# Nanobody mutations against a Rhodobacterales TPR-domain protein

The binder covers a largely helical surface that mixes nonpolar side chains with charged and polar ones. That surface belongs to an ancillary SecYEG translocon subunit/cell division coordinator CpoB TPR domain-containing protein from Rhodobacterales. All structures and binding effects here are computed, and none has been measured.

Target sequence: MSDTDSFIEEVTEEVRRDRLFRLMRRYGWIAILAILLLVGGAAWNEWRKAQARATAQDFGDSILSALSAEDRAARATALANVDAPNPEAAAVVDLLAAAEGADQDPEAAAARLLDIADRDATLSVYRQIATLKAVTLPGSGLSVEDRRTRLEGMVSEGGVVRLLAEEQLALLALETGDRAGALEALTRIAVDAEATAGLRRRVTQVIVALGEEPPDTPMADPDTATVLQ

Starting nanobody: QVQLVESGGGSVQAGGSLRLSCAASGYTDSILLIAWFRQAPGKGDERVAVIYKKIGSTNYADSVKGRFTISQDNAKNTVYLQMNSLKPEDTALYYCASVGPGVYDPNGYNWGQGTQVTVSS

This is the structural model for those sequences.
């Protein structure tokens, strides 16, 4: 009785080990393959991170070298030769190049800025910054109507730059002699709850410069003060 | 950034004339308008005159209409305020301010230190 139970248990143990070894041999290469894929994937990921880091450092060094040129024209030319690794980096370089070249050739700078503004692959914030810079650039060659159309498009898009575009539309109205339209727009901006303190101050200063009294601002609003934290 | 320097202030008898100058330097191509202000003793600021540089149109406070004239010389980047028929109540610190788009001038709004005008009885 006891020896038979021991023998059965011993044989059962041996058979289970054999079946387990055959199962490991048949599927063990899958486990080894999975480990190799994980290690290979991790090594590939680390190699891609190292390449991305080196590319970003080379790009940064190229920008710093270009910005070390002695004058704005030389910096603009050097920036035009910087190789950008992706569309966002290209937009940054092009914005810098337009800024450096704007004094010498504002029409070319505006054209470069509008090219950035029209890129579908570029983040909307860079497109909007490029639009604002182009439509406000003195000597750009942009018509009043072209500037108005682009600014109105930014207002319709909404978001963070809506009020900045509305400010520029008000200043465009001043440029064209529409004092009443400008005052109406500036007054709306001054009481807009989304206006930053800096924007509200600028708009108020323009209203005063035009010879009018600015509207009362909600300075003591506890909810507005809490949100600005 | 735009810098503004006023000159031409001084003392004059009532009925006299002065010409103030506002010389602009720096990023002057961005300037949309220049306004003259005055601050009389014990009073707040008053906008006296404005010129819209691109179209050349002007606007004046009612207190100075017909006596003061604002003009510009773009070759010198200078705006003038011709003050005629001066009265003792015109005694103030006169200063100019410029407005331009904030995108190219982070302040967008600049002013000078001012020039004193004193009109004696």
């Amino acid at each position: 009785m006891s020896d038979t139970d021991s023998f059965i248990e011993e044989v059962t143990e041996e058979v289970r080990r054999d079946r387990l070894f055959r199962l490991m041999r048949r599927y063990g290469w899958i486990a080894i393959l999975a480990i190799l894929l994980l290690v290979g994937g991790a090594a590939w990921n680390e190699w891609r991170k190292a390449q991305a880091r080196a590319t970003a450092q080379d790009f940064g060094d190229s920008i710093l070298s270009a910005l070390s040129a002695e004058d704005r024209a030389a910096r603009a030319t050097a920036l035009a030769n910087v190789d950008a690794p992706n569309p966002e980096a290209a937009a940054v370089v092009d914005l810098l190049a337009a800024a450096e070249g704007a004094d010498q050739d504002p029409e070319a700078a505006a054209a470069r800025l509008l090219d950035i503004a029209d890129r579908d692959a570029t983040l909307s914030v860079y497109r909007q910054i490029a639009t604002l810079k182009a439509v406000t650039l003195p000597g750009s060659g942009l018509s009043v109507e072209d500037r108005r159309t682009r600014l109105e498009g930014m207002v319709s898009e909404g978001g963070v730059v809506r009020l900045l575009a509305e400010e520029q539309l008000a200043l465009l109205a001043l440029e064209t002699g529409d004092r009443a339209g400008a005052l109406e727009a500036l007054t709306r901006i001054a009481v807009d709850a989304e206006a930053t303190a800096g924007l509200r101050r600028r708009v108020t200063q323009v209203i005063v410069a035009l010879g009018e009294e600015p509207p009362d601002t909600p300075m003591a609003d506890p909810d507005t003060a809490t949100v600005l934290q | 950034q735009v810098q503004l320097v006023e000159s031409g202030g001084g003392s004059v008898q009532a009925g006299g004339s002065l010409r103030l100058s506002c010389a602009a330097s720096g990023y002057t191509d961005s300037i949309l308008l220049i306004a003259w202000f005055r601050q009389a003793p014990g009073k707040g600021d008053e906008r006296v005159a404005v010129i819209y540089k691109k179209i050349g149109s002007t606007n004046y406070a009612d207190s100075v209409k017909g006596r003061f004239t604002i003009s510009q010389d773009n070759a010198k980047n200078t705006v003038y305020l011709q003050m005629n028929s001066l009265k003792p109540e015109d005694t103030a610190l006169y200063y100019c301010a410029s407005v331009g788009p904030g995108v190219y001038d982070p302040n967008g709004y600049n002013w000078g230190q001012g020039t004193q005008v004193t009109v004696s009885s």

Residues are numbered sequentially along each chain, without an antibody numbering scheme. Mutations are always in the binder. Each mutant is built on the best design so far and compared with it.

1. If S30→I + Y104→D is made, the binder is predicted to bind worse. In CDR3, Y104 lies against target K133, T136 and L137 and hydrogen-bonds to the K133 backbone, while S30 in CDR1 only grazes target P138. Aspartate may be a poor substitute for that broad ring, but the mutant has no reliable pose to check. The starting design stays.

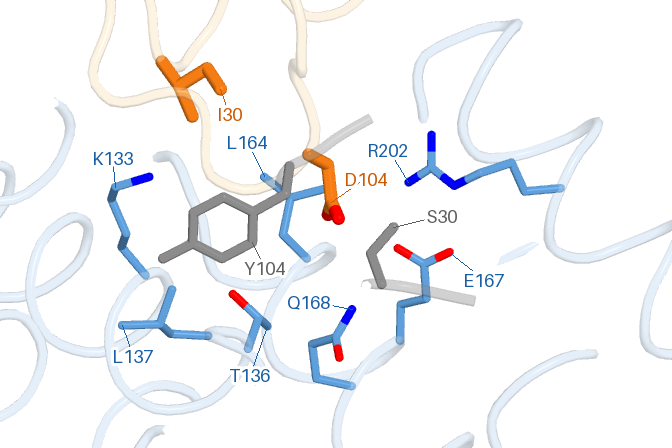
Y104→D and S30→I with target residues including K133, T136 and L137; old side chains are gray, new ones orange and target residues blue. These views use one predicted model apiece and draw its polar contacts as dashes; only those that persist from model to model count as bonds in the text.

2. If you make I55→K + Y104→R, predicted binding goes down. I55 in CDR2 sits loosely beside target residues L174 to G177. Arginine at 104 trades the ring for a positive charge near target K133, which could be unfavorable. The pose is again uncertain, and neither mutation is kept.

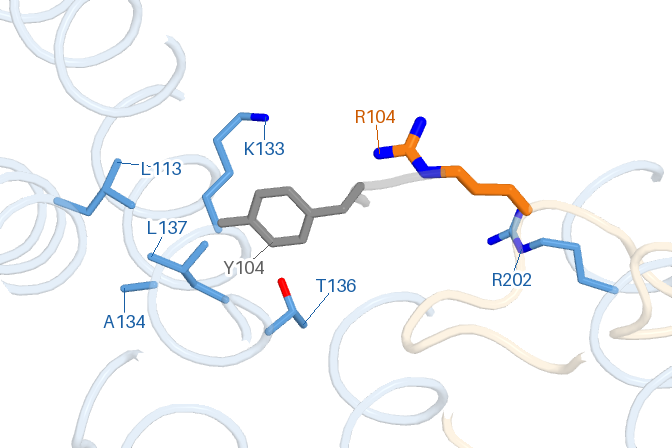
Y104→R near target K133, T136 and L137, with the mutant laid onto the earlier pose.

3. Flag on Y52→F + Y109→V: a predicted affinity loss. Y52 rests on target L210 and Y109 on target Q205. The mutations remove a hydroxyl from one and the whole ring from the other. With no dependable pose, the cause is unresolved, and both are dropped.

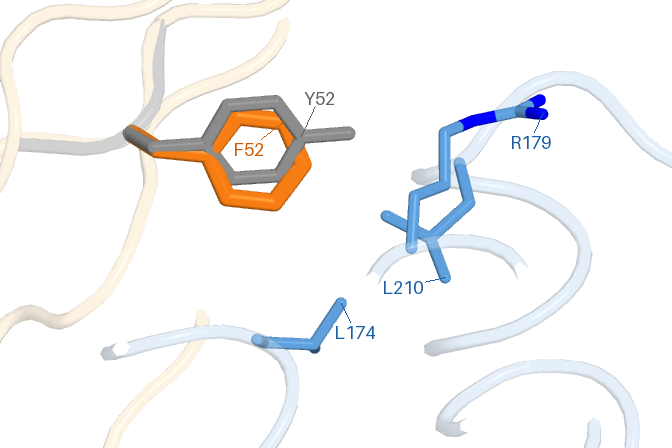
Y52→F near target L174, R179 and L210, with the mutant laid onto the earlier pose.

4. Within the binder, S30→T + V103→I decreases predicted affinity. Each adds just one carbon, beside target P138 and K133 respectively. The mutant cannot be placed with confidence, and the original contacts do not explain the loss. The pair is discarded.

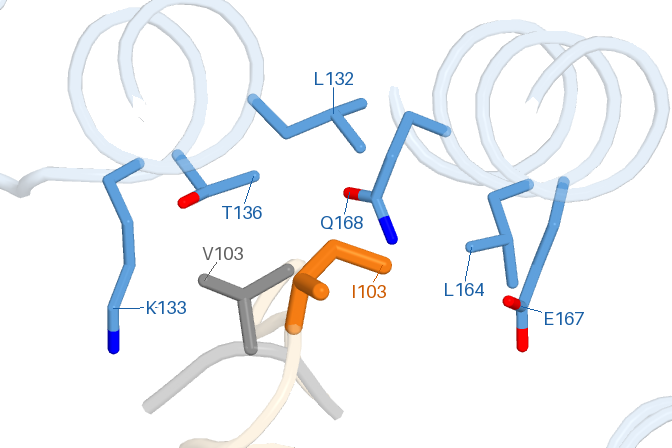
V103→I with target residues including L132, K133 and T136.

5. If Y27→I + D29→G is made, the model expects weaker binding. In CDR1, Y27 brushes target D103, L137 and P138, and D29 rests on P138. Glycine removes a contacting side chain and may loosen the loop, though no firm pose emerges to support this. The starting design remains the best design so far.

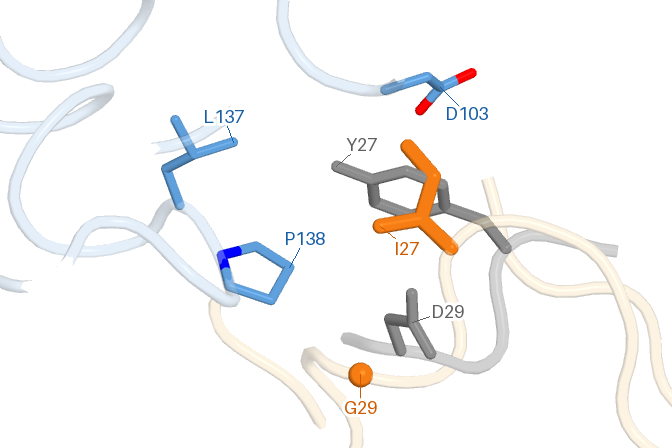
Y27→I and D29→G near target D103, L137 and P138.

6. If you make G102→A + Y109→V, predicted binding goes up. G102 scarcely reaches target Q168, whereas alanine packs against target R202. V109 keeps the contact with target Q205 and adds the nonpolar V206. Binder Y104 and W111 also pick up target P138 and V208, while binder R47 leaves A209. Closer packing along this helix plausibly helps, although neither mutation is tested alone. Both carry forward.

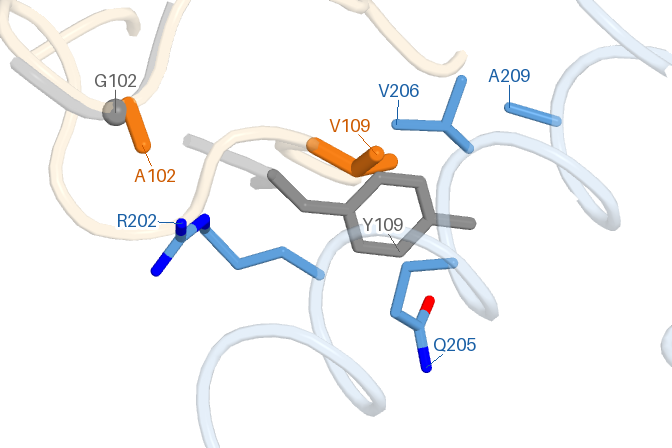
Y109→V and G102→A with target R202, Q205, V206 and A209.

7. Flag on P101→Y + V103→A: a predicted affinity gain. P101 packs against target T136. Tyrosine keeps that contact, extends to target L171 and hydrogen-bonds to target R147 and E175, suiting a site that is both nonpolar and charged. A103 gives up valine's contact with target K133, and binder K54 loses a salt bridge to E175. The tyrosine's contacts probably outweigh these losses, and the pair is kept.

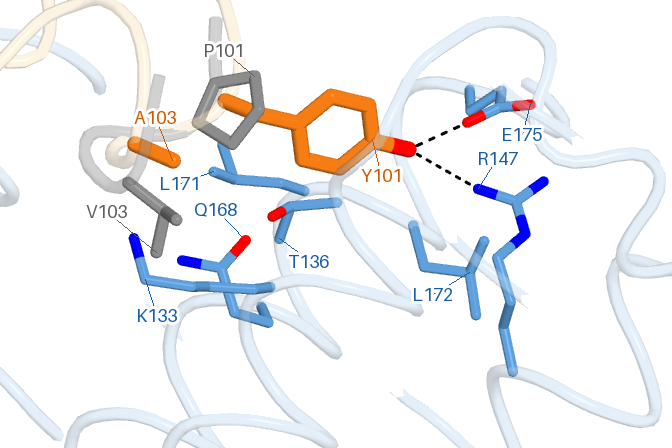
P101→Y and V103→A with target residues including T136, R147, L171 and E175.

8. Within the binder, S30→F + V109→Q sharply decreases predicted affinity. F30 makes fuller contact with target P138 than serine does. Q109 packs on target R202 and Q205 and hydrogen-bonds to the R202 backbone, but loses valine's contact with V206. Binder W111 also loses its hydrogen bond to Q205. Reduced cover of V206 may contribute, but the contacts hardly explain so large a drop. Neither mutation is kept.

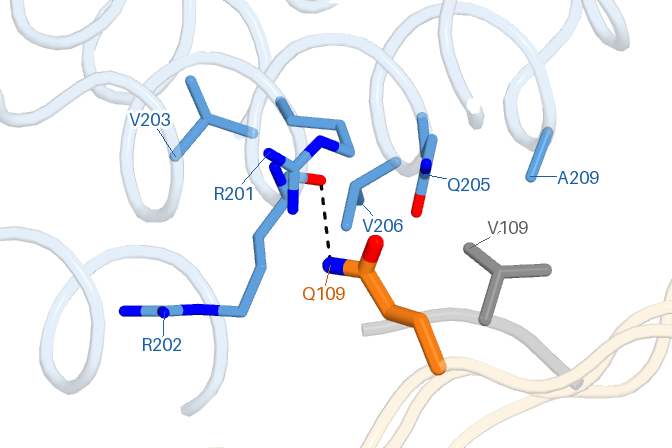
V109→Q with target residues including R202, Q205 and V206.

9. If I55→A + V109→Q is made, the binder is expected to bind worse. A55 loses isoleucine's light touch on target E175 to G177. Q109 again bonds to the target R202 backbone, now leaving both Q205 and V206. The pose shifts, and binder D29 comes off target P138. The shared glutamine is a suspect in both this loss and the previous one, but it is never isolated. The best design so far stands.

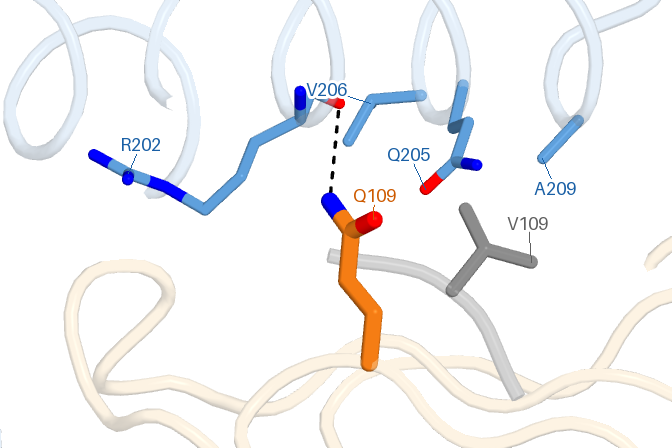
V109→Q with target R202, Q205, V206 and A209.

10. If you make V99→F + V109→Y, modelled binding goes up. V99 reaches only target V206, while phenylalanine spans Q205, V206 and A209. The restored Y109 adds target R202 to valine's contacts and hydrogen-bonds through its backbone to Q205. In the framework, binder R47 bonds to the target A209 backbone and D45 meets target L228, although W111 loses its bond to Q205. The rings appear to cover this helix face more fully than the valines. Both carry forward.

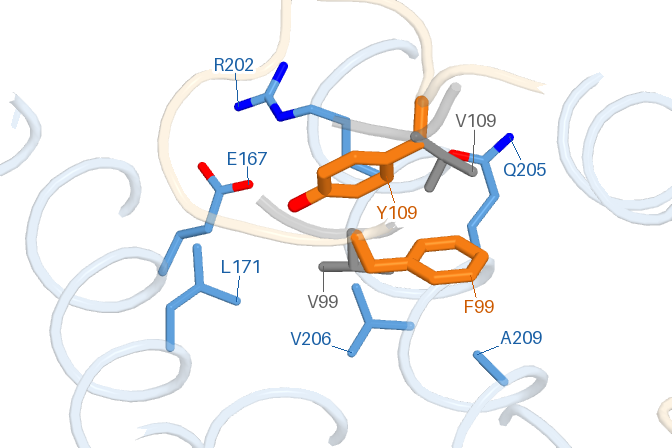
V109→Y and V99→F with target residues including R202, Q205, V206 and A209, with the old binder laid onto the new pose.

11. Flag on A103→V + Y109→Q: predicted affinity is about unchanged. Residue 103 goes from grazing target R202 to grazing K133 and its neighbors. Q109 bonds to the target R202 backbone but gives up tyrosine's contacts with Q205 and V206. Glutamine may be tolerable here because binder F99 now covers those residues too. The mutant is not adopted.

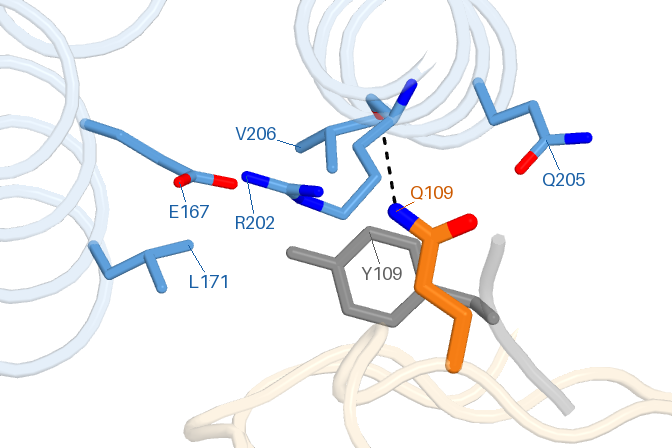
Y109→Q with target residues including R202, Q205 and V206.

12. Within the binder, Y101→G + Y109→V greatly decreases predicted affinity, and no reliable pose remains. Glycine can supply neither tyrosine's packing on target T136, L171 and E175 nor its hydrogen bonds to R147 and E175. Valine has already worked at 109 in improved designs, so position 101 is the likelier cause. Both are dropped.

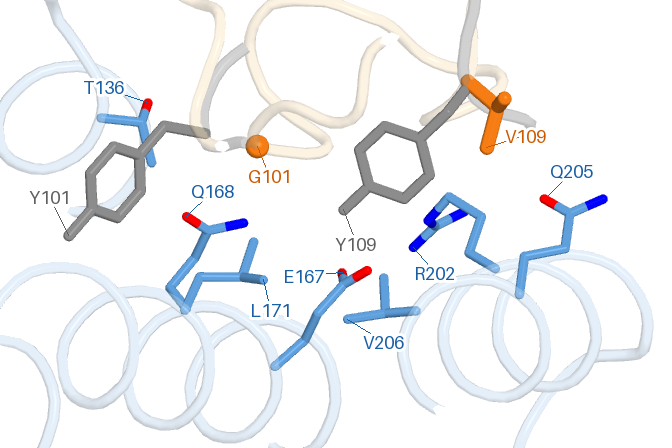
Y101→G and Y109→V with target residues including T136, L171, R202 and V206.

13. If Y52→F + Y101→L is made, the binder is predicted to bind far worse. In the best design so far, Y52 hydrogen-bonds to target R179 and packs on R179 and L210. Both replacements are hydrophobic and lack the hydroxyl that serves the target's charged residues. That may explain the loss, but the pose is uncertain and the effects cannot be separated. Both tyrosines stay.

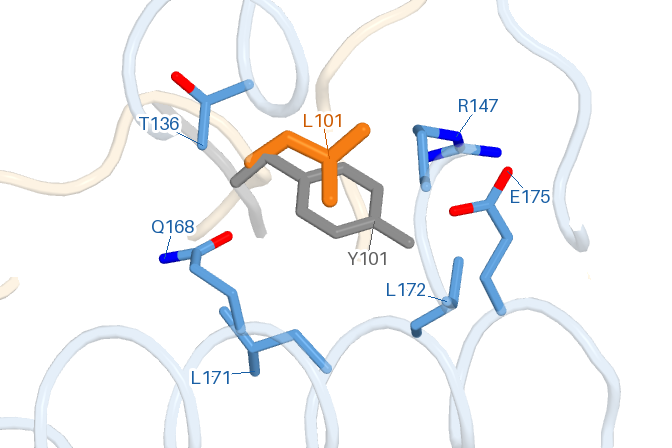
Y101→L with target residues including R147, L171 and E175.

14. If you make Y27→K + N107→Q, predicted binding stays roughly level. K27 turns a glancing contact with target D103 into a salt bridge. Q107 loses the backbone hydrogen bond that N107 makes to target R201, and binder Y109 loses its bond to target Q205. The changes may cancel, or each may matter little. The pair is not kept.

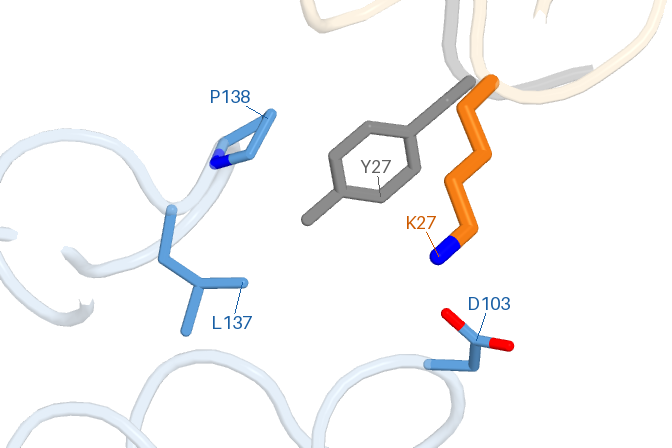
Y27→K near target D103, L137 and P138.

15. Flag on D29→F + Y101→N: a predicted affinity loss. F29 rests on target P138 just as aspartate does. N101 keeps target L171 and hydrogen-bonds to Q168, but no longer engages T136, R147 or E175, and the pose shifts. Asparagine seems too short to stand in for tyrosine. The best design so far is unchanged.

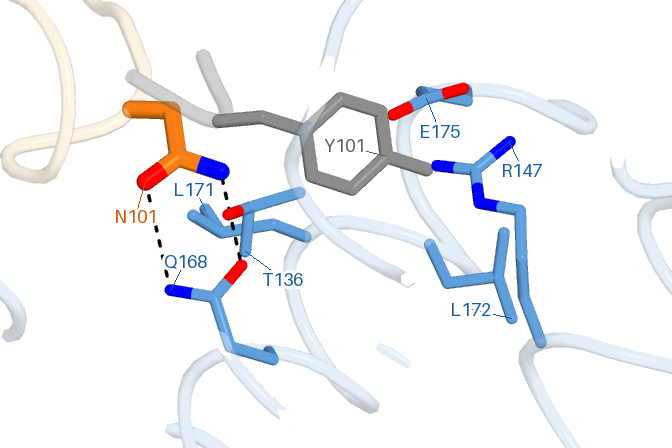
Y101→N with target residues including R147, Q168, L171 and E175.

The best design overall is mutant 10, which differs from the start by V99→F + P101→Y + G102→A + V103→A, all in CDR3. It has a confidently modelled interface and is predicted to bind far better than the starting nanobody.

Final sequence: QVQLVESGGGSVQAGGSLRLSCAASGYTDSILLIAWFRQAPGKGDERVAVIYKKIGSTNYADSVKGRFTISQDNAKNTVYLQMNSLKPEDTALYYCASFGYAAYDPNGYNWGQGTQVTVSS

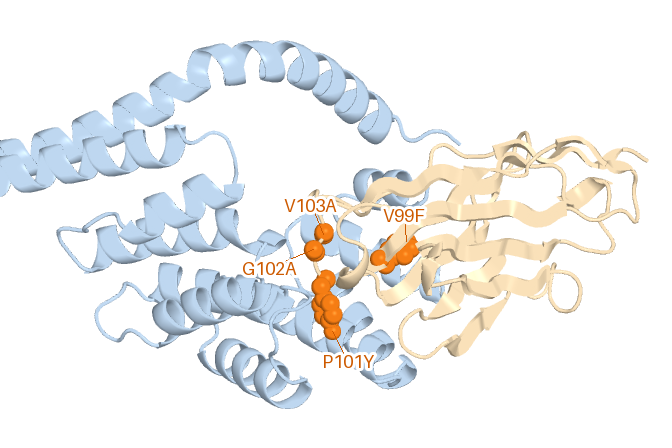
The final complex, with the target in pale blue, the binder in pale orange and side chains that differ from the start as orange spheres.

The predictions favor a binder that covers two neighboring target patches. At T136, R147, L171 and E175, they favor tyrosine at binder position 101, with a ring for packing and a hydroxyl that reaches the charged residues. On the helix bearing target R202, Q205, V206 and A209, they favor binder F99 together with Y109, backed by framework F37, R47 and W111. Position 109 is more forgiving, accepting valine or glutamine in some backgrounds. Binder Y52 supplies a ring and hydroxyl at target L210 and R179, and alanines at 102 and 103 accompany the predicted gains.

Since every mutation is tested in a pair, single-position preferences are inferences. The predictions argue against glycine, leucine or asparagine in place of Y101, against removing the Y52 hydroxyl, and against a charge at 104. Mutants that add bulk near target P138 or a salt bridge to target D103 show no predicted benefit.